User: Which surface of the target does this minibinder cover? The target is a DUF1836 domain-containing protein from Ligilactobacillus.

Target sequence: MENFDIKLWLSDLDDHHLPKWEEFPDFELYMEQLVSLGNSYLACFSETPLTSSMINSYVKKGLMSRPEKKRYRAEHIAELIVISLLKTTYPLETIRNCIERVIRDEESVQIAYDNFSDRFNQTLHALYSGNDSISIKMPATKLECVSISEELAVRAVIYRLVSQKIMSSKNE

Starting binder: MSIKEEIDRVIKFMEETAEEIKKSNYSKNSRKILRRLFKWAFRDFKKLFKSTNGKYFTEKDIKQYEEYKIIYKEFARER

Modelled complex:
Amino acid sequence: MENFDIKLWLSDLDDHHLPKWEEFPDFELYMEQLVSLGNSYLACFSETPLTSSMINSYVKKGLMSRPEKKRYRAEHIAELIVISLLKTTYPLETIRNCIERVIRDEESVQIAYDNFSDRFNQTLHALYSGNDSISIKMPATKLECVSISEELAVRAVIYRLVSQKIMSSKNE
Amino acid sequence: MSIKEEIDRVIKFMEETAEEIKKSNYSKNSRKILRRLFKWAFRDFKKLFKSTNGKYFTEKDIKQYEEYKIIYKEFARER
Repeated sequence: MENFDIKLWLSDLDDHHLPKWEEFPDFELYMEQLVSLGNSYLACFSETPLTSSMINSYVKKGLMSRPEKKRYRAEHIAELIVISLLKTTYPLETIRNCIERVIRDEESVQIAYDNFSDRFNQTLHALYSGNDSISIKMPATKLECVSISEELAVRAVIYRLVSQKIMSSKNE
Repeated sequence: MSIKEEIDRVIKFMEETAEEIKKSNYSKNSRKILRRLFKWAFRDFKKLFKSTNGKYFTEKDIKQYEEYKIIYKEFARER
């Protein structure tokens, strides 16, 4: 018998932040270490565990940077987290295009990732606290379109995660 | 994935973590992560061994586990 409590689940989810870049290891990882560490970061946000096959696929499809001599670094961890979260909601081709644009336009993968992580964690906290609200204005510039698309992408992932959990629990 | 493939994967996980430990000059945070990686690898090995009642594990597999456990104990001692 299982009594699902949405408040407890949301509280646990809010407590389990996405890590910031400085929390990543400063040593290079082999594939199995990357899989285990990635799964530990993503456990609260995904029911599908990461596998080495998935990571190999992401590299082959150009979503994730190639390792050097089978070794992975902090930028690979960051890319893996972002891809894994966005994959729940967006087709891989869309994700690839967004990542390529961000890498081209940002100073570094670190800054781009920390911005994503901050936005994700802030949105999740706002939702749990009952302070989340959406007001979408029609963007007037290309820069405004990009900014709002990033905010909407994070919300789409989080709203899908929460709604899916509620719907699956309510049926039983 | 077959049980044999899972055993090989876990052995490789331990091997890779042991090889990383041989390198030096880690931050305190990275040493913490390395300890965690070893603990996860040992947990996975023990869980798989228990669930199969030791079937499909070779003498080599068990010897490797014991060797890696020694390496971990030395690493955990160093701070």

Expert: It covers a target loop carrying Asp26, Phe27 and Tyr30, and the adjoining helix bearing Glu32, Gln33, Ser36 and Leu37. The binder meets this mix of acidic, polar and hydrophobic groups with its first two helices and their connecting loop. All structures and changes in binding described here are computed, not measured.

User: Does E16A/S27E leave binding intact?

Expert: No, it is predicted to impair binding. In the binder's first helix, Ala16 still rests against target Tyr30, as Glu16 does. In the binder's loop, Ser27 gives up a hydrogen bond to target Asp26, and Glu27 presses a negative charge against that acid. Repulsion is a plausible cause, though the two swaps are not separated. The starting design stays.

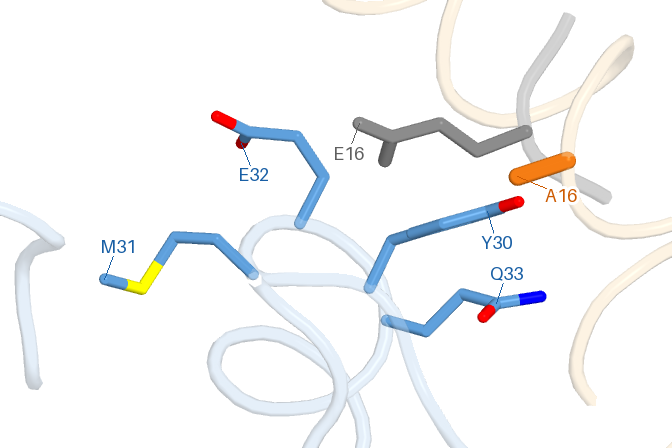
E16A beside target Tyr30, Glu32 and Gln33, with the old side chain gray, the new one orange and target residues blue. These views use one predicted model apiece and draw its polar contacts as dashes; the description keeps to bonds found in a majority of the models.

User: After E16Q/S30D, does the binder attach better than before?

Expert: Yes, it is predicted to attach better. Binder Gln16 keeps the contact with target Tyr30 while shedding a charge, which may suit this acidic surface. In the second helix, Asp30 keeps serine's hydrogen bond to the backbone of target Asp26 and lies against Asp26 and Phe27, but trades the side-chain hydrogen bond for a close like charge. Binder Asn29 gains a hydrogen bond to the backbone of target Phe24, while binder Ser27 loses its bond to Asp26. Neither swap can take sole credit, and both are carried forward.

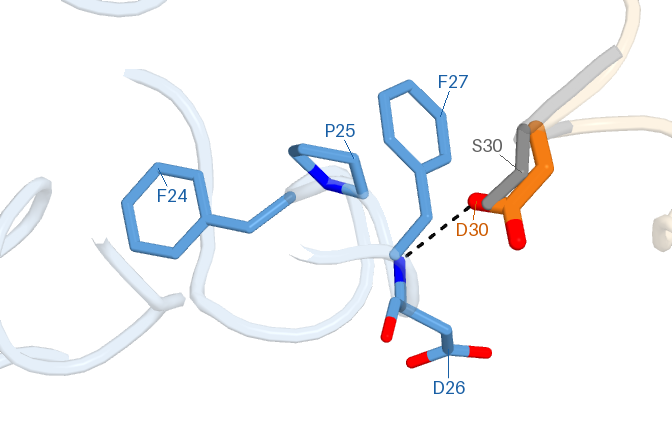
S30D beside target Phe24, Pro25, Asp26 and Phe27.

User: Suppose someone swaps in D30H. Is that an upgrade?

Expert: No, it is a large predicted downgrade from the best design so far. Binder Asp30 sits against target Asp26 and Phe27, whereas the histidine mutant cannot be placed reliably on the target. Its contacts are therefore unknown, but the ring may be too bulky so near the loop's backbone.

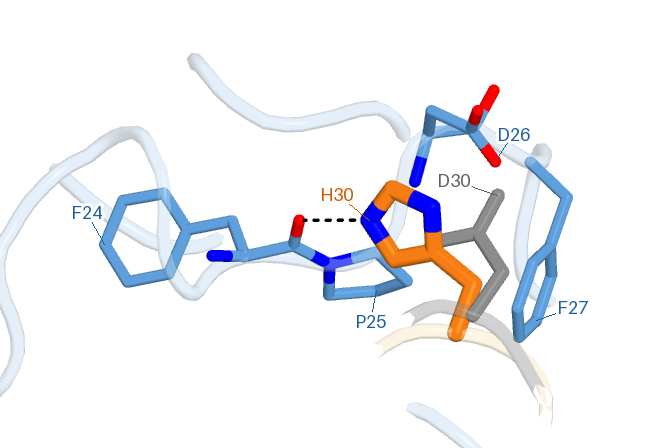
D30H with the target loop from Phe24 to Phe27.

User: Does the L34N/L37A mutant enhance binding?

Expert: No, it sharply reduces predicted binding. Both leucines project from the binder's second helix onto target Phe27, and binder Leu37 also meets target Gln33. With one made polar and the other shortened, no trustworthy bound arrangement emerges. The pair probably supplies hydrophobic cover for the aromatic ring, though their separate shares are unknown.

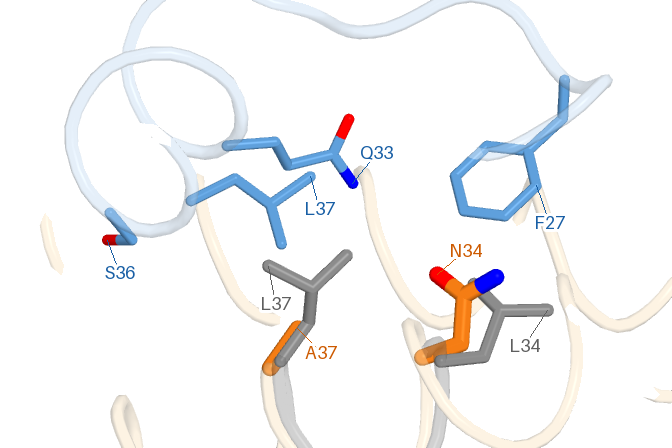
L34N/L37A laid onto the earlier design's pose, with target Phe27, Gln33, Ser36 and Leu37.

User: Does F13N leave binding intact?

Expert: Yes, predicted binding is essentially untouched. Phe13, in the binder's first helix, lies across target Glu32, Gln33 and Ser36. Asn13 still touches the first two and hydrogen-bonds to Ser36. Binder Gln16 adds a hydrogen bond to Glu32 and contact with Gln33, and binder Arg36 takes over from Trp40 against target Leu37. Polar contacts seem to compensate for the lost ring, but without a gain, Phe13 stays.

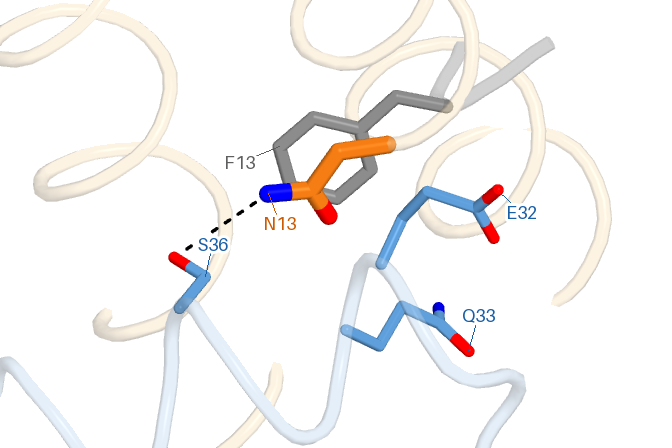
F13N beside target Glu32, Gln33 and Ser36.

User: With F13N/W40P, does the binder attach better?

Expert: No, it is expected to attach less well. Trp40, in the binder's second helix, spans target Ser36, Leu37 and Ser40, while proline only grazes Ser36. Binder Asn13 now touches just Glu32. Since F13N alone is neutral, W40P is the likely cause, at least in this pairing. Proline removes a broad surface and can also distort a helix.

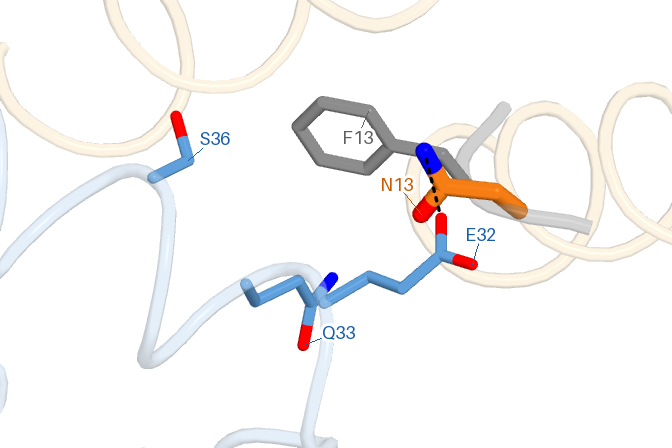
The F13N swap of F13N/W40P, with target Glu32, Gln33 and Ser36.

User: Would Q16L be an upgrade?

Expert: No, it is a predicted downgrade. Binder residue 16 leans on target Tyr30 as either glutamine or leucine, so that contact does not explain the result. A polar amide may simply suit this spot, near target Glu32 and Gln33, better than a branched hydrocarbon.

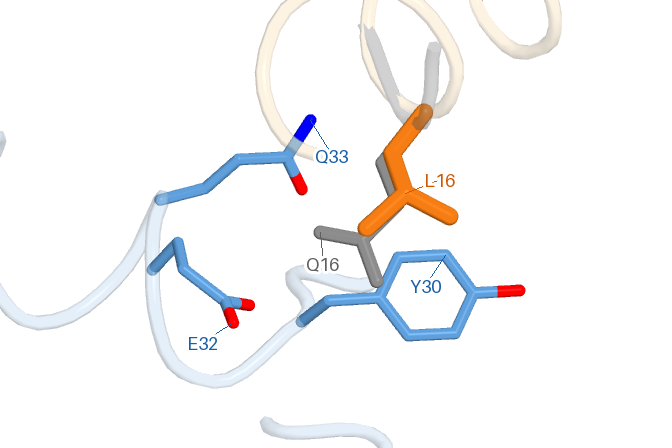
Q16L beside target Tyr30, Glu32 and Gln33.

User: Does F13W/E19I enhance binding?

Expert: No, modelled binding falls steeply. Binder Trp13 keeps phenylalanine's contacts with target Glu32 and Ser36 but loses Gln33. Further along the first helix, Glu19 brushes target Tyr30, while Ile19 makes no lasting contact. The larger ring may fit poorly, or losing the glutamate may matter, and this mutant cannot distinguish the two.

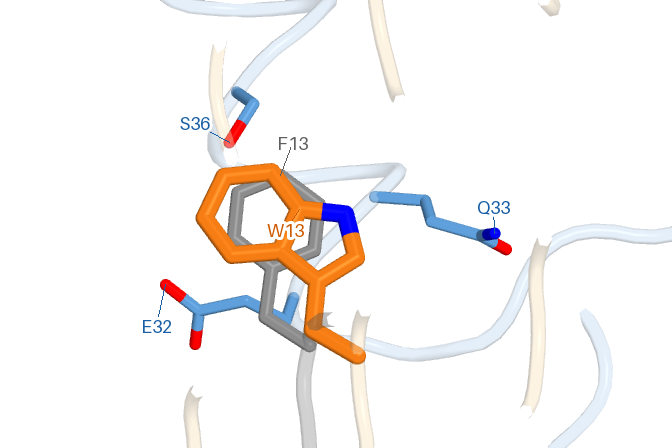
F13W beside target Glu32, Gln33 and Ser36.

User: After E20I, does the binder attach better than before?

Expert: Yes, it is predicted to attach better. Glu20, in the binder's first helix, touches target Phe27, whereas Ile20 reaches both Phe27 and Tyr30. A hydrophobic side chain probably suits these rings better than a carboxylate, and it removes negative charge near an acidic loop. The backbone of binder Phe13 also gains a hydrogen bond to target Gln33, and binder Leu37 meets target Leu37. E20I joins E16Q/S30D in the best design so far.

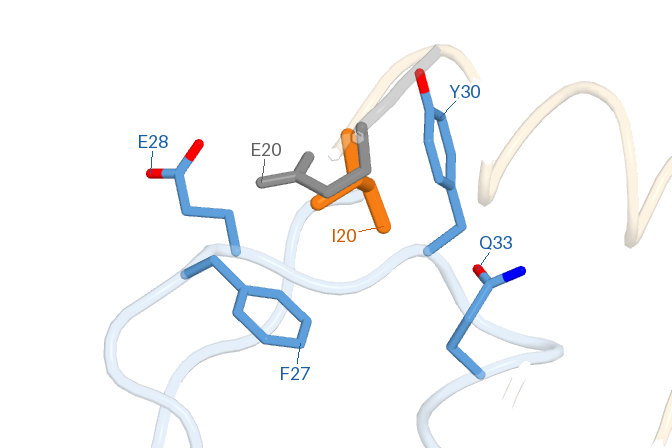
E20I beside target Phe27, Glu28, Tyr30 and Gln33.

User: Suppose the swaps are T17Y/A76L. Is that an upgrade?

Expert: No, the prediction is a large downgrade. Thr17, in the binder's first helix, hydrogen-bonds to target Gln33, while tyrosine merely rests against it. Binder Phe13 also loses its backbone bond to Gln33 and its packing against Gln33 and Ser36. Residue 76, in the binder's third helix, has no stable target contact in either form. That points toward tyrosine crowding the interface, although an effect of Leu76 on the fold is not excluded.

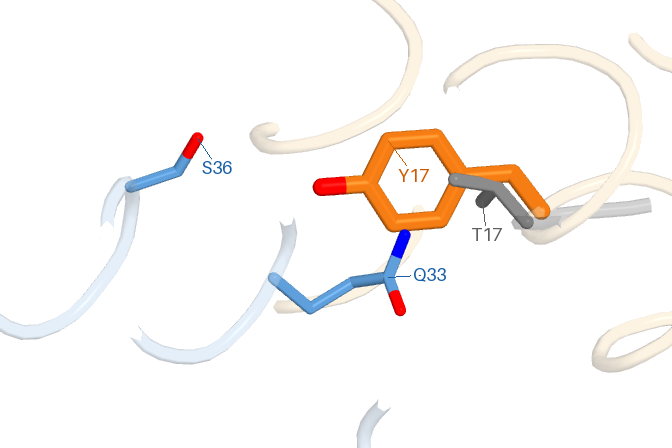
T17Y beside target Gln33 and Ser36.

User: Does the T17Y/N29H mutant enhance binding?

Expert: No, it greatly reduces predicted binding. Binder Tyr17 again forfeits the hydrogen bond to target Gln33, and binder Phe13 loses the same contacts, although Ile20 now reaches Gln33. In the binder's second helix, His29 keeps asparagine's bonds to the backbone of target Glu23 and Phe24 and adds one to that of Glu22. Two mutants sharing T17Y and the same losses make the tyrosine the likelier cause.

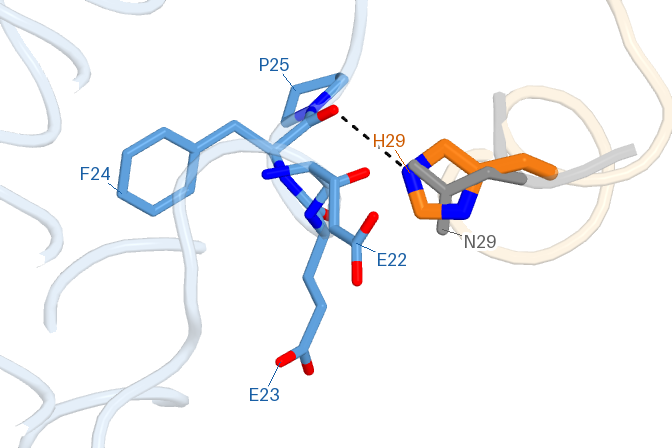
N29H beside target Glu22, Glu23, Phe24 and Pro25.

User: Does F13I/T17G leave binding intact?

Expert: No, it is predicted to impair binding severely. Binder Ile13 retains only target Glu32, losing Gln33 and Ser36, and binder Gly17 scarcely reaches Gln33, so threonine's hydrogen bond disappears. Glycine may also loosen the helix. Both swaps could contribute, but weakened contact with Gln33 now accompanies a poor result with either a larger or a smaller residue 17.

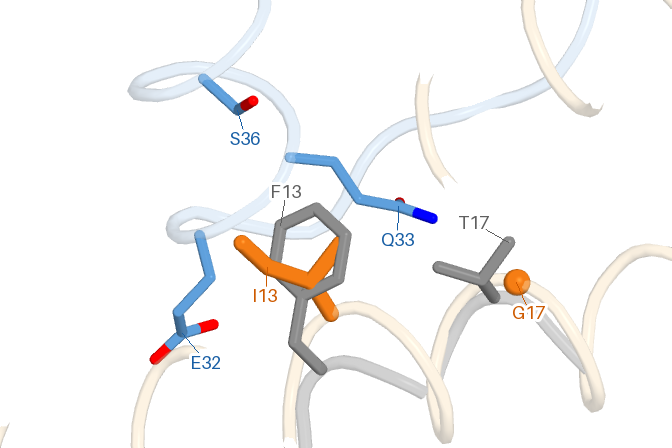
F13I/T17G beside target Glu32, Gln33 and Ser36.

User: With Y26L/N29H, does the binder attach better?

Expert: No, it is expected to attach about as before. In the binder's loop, Tyr26 lies against target Phe27, which Leu26 only skims. Binder His29 again adds a hydrogen bond to the backbone of target Glu22. A loss and a gain may cancel, or neither may matter much. Neither swap is kept, but the tolerance of His29 here further implicates tyrosine in T17Y/N29H.

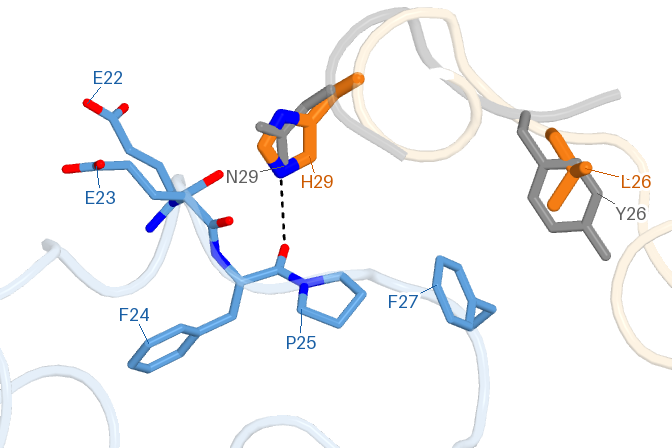
Y26L/N29H beside target Glu22, Glu23, Phe24 and Phe27.

User: Would D30F/R36S be an upgrade?

Expert: No, it is a large computed downgrade. Binder Asp30 hydrogen-bonds to the backbone of target Asp26, while Arg36, on the same binder helix, has only a glancing contact with target Tyr41. The mutant has no dependable placement to compare. Crowding by phenylalanine would agree with D30H, though R36S may contribute.

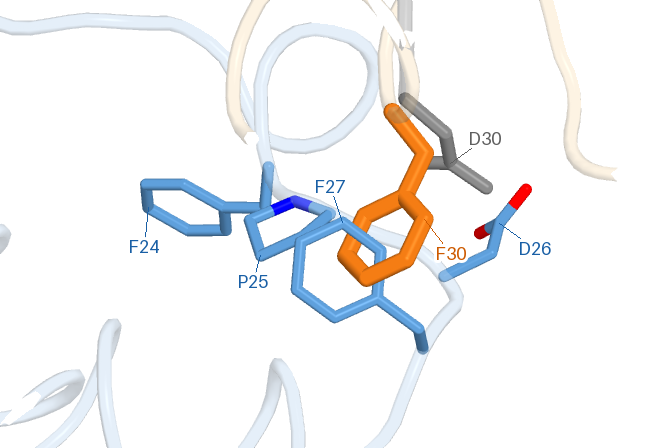
D30F laid onto the earlier design's pose, with target Phe24 through Phe27.

User: Does K60Q enhance binding?

Expert: No, predicted binding is essentially unaltered. Residue 60 sits in the binder's third helix and makes no persistent target contact as lysine or glutamine, which probably explains the indifference. Lys60 stays.

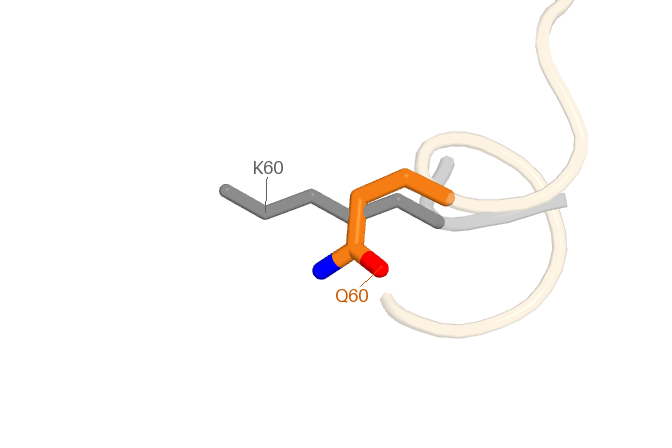
K60Q, with no target residue close enough to be drawn.

User: Does Q16A/D30V leave binding intact?

Expert: No, it badly impairs predicted binding. Binder Gln16 contacts target Tyr30, and binder Asp30 contacts target Asp26 and Phe27, but the mutant's position is too uncertain to assign new contacts. Valine is nonpolar and branches close to the backbone, so it may fit poorly against the loop. Ala16 also appears in E16A/S27E, another predicted loss, so neither swap can be blamed alone.

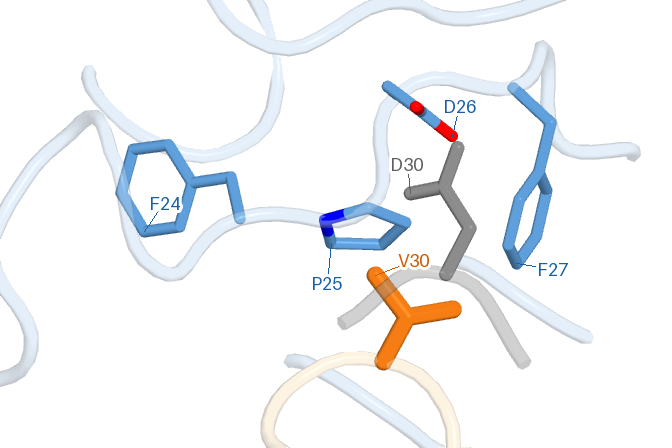
D30V beside target Phe24, Pro25, Asp26 and Phe27.

User: Which design is best overall?

Expert: The one carrying E16Q/E20I/S30D, which has a confidently modelled interface and is predicted to bind far better than the start.

Final binder: MSIKEEIDRVIKFMEQTAEIIKKSNYSKNDRKILRRLFKWAFRDFKKLFKSTNGKYFTEKDIKQYEEYKIIYKEFARER

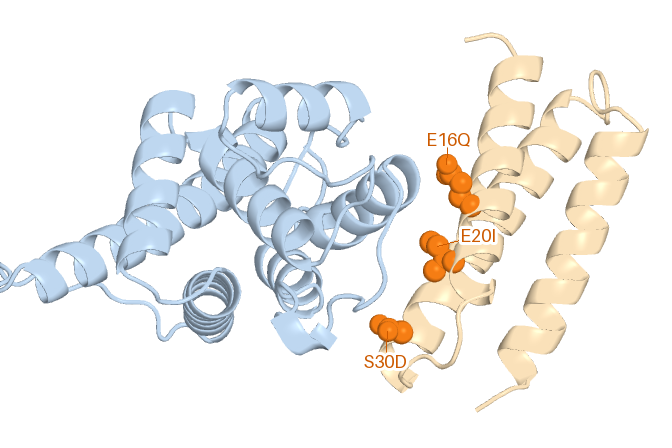
The whole final complex, with the target pale blue, the binder pale orange and the E16Q/E20I/S30D side chains as orange spheres.

User: What does this target want from a binder?

Expert: The predictions favor hydrophobic cover for target Phe27, supplied by binder Ile20, Ile33, Leu34 and Leu37, with Ile20 also reaching target Tyr30. Beside that tyrosine, they prefer glutamine to leucine at binder position 16, and binder Glu19 contributes a hydrogen bond in the final model.

Along the target helix, they favor binder Thr17 hydrogen-bonding to target Gln33 and a broad side chain such as Trp40. Binder position 13 accepts phenylalanine or asparagine, both able to reach target Glu32, Gln33 and Ser36. Against the backbone of the target loop, they favor a hydrogen-bonding residue at binder position 29 and a small polar one at 30, where aspartate is accepted despite the nearby acid.

They argue against rings or valine at binder position 30, tyrosine or glycine at 17, proline at 40, glutamate at 27, and stripping away the leucines at 34 and 37, although most of these warnings rest on paired swaps.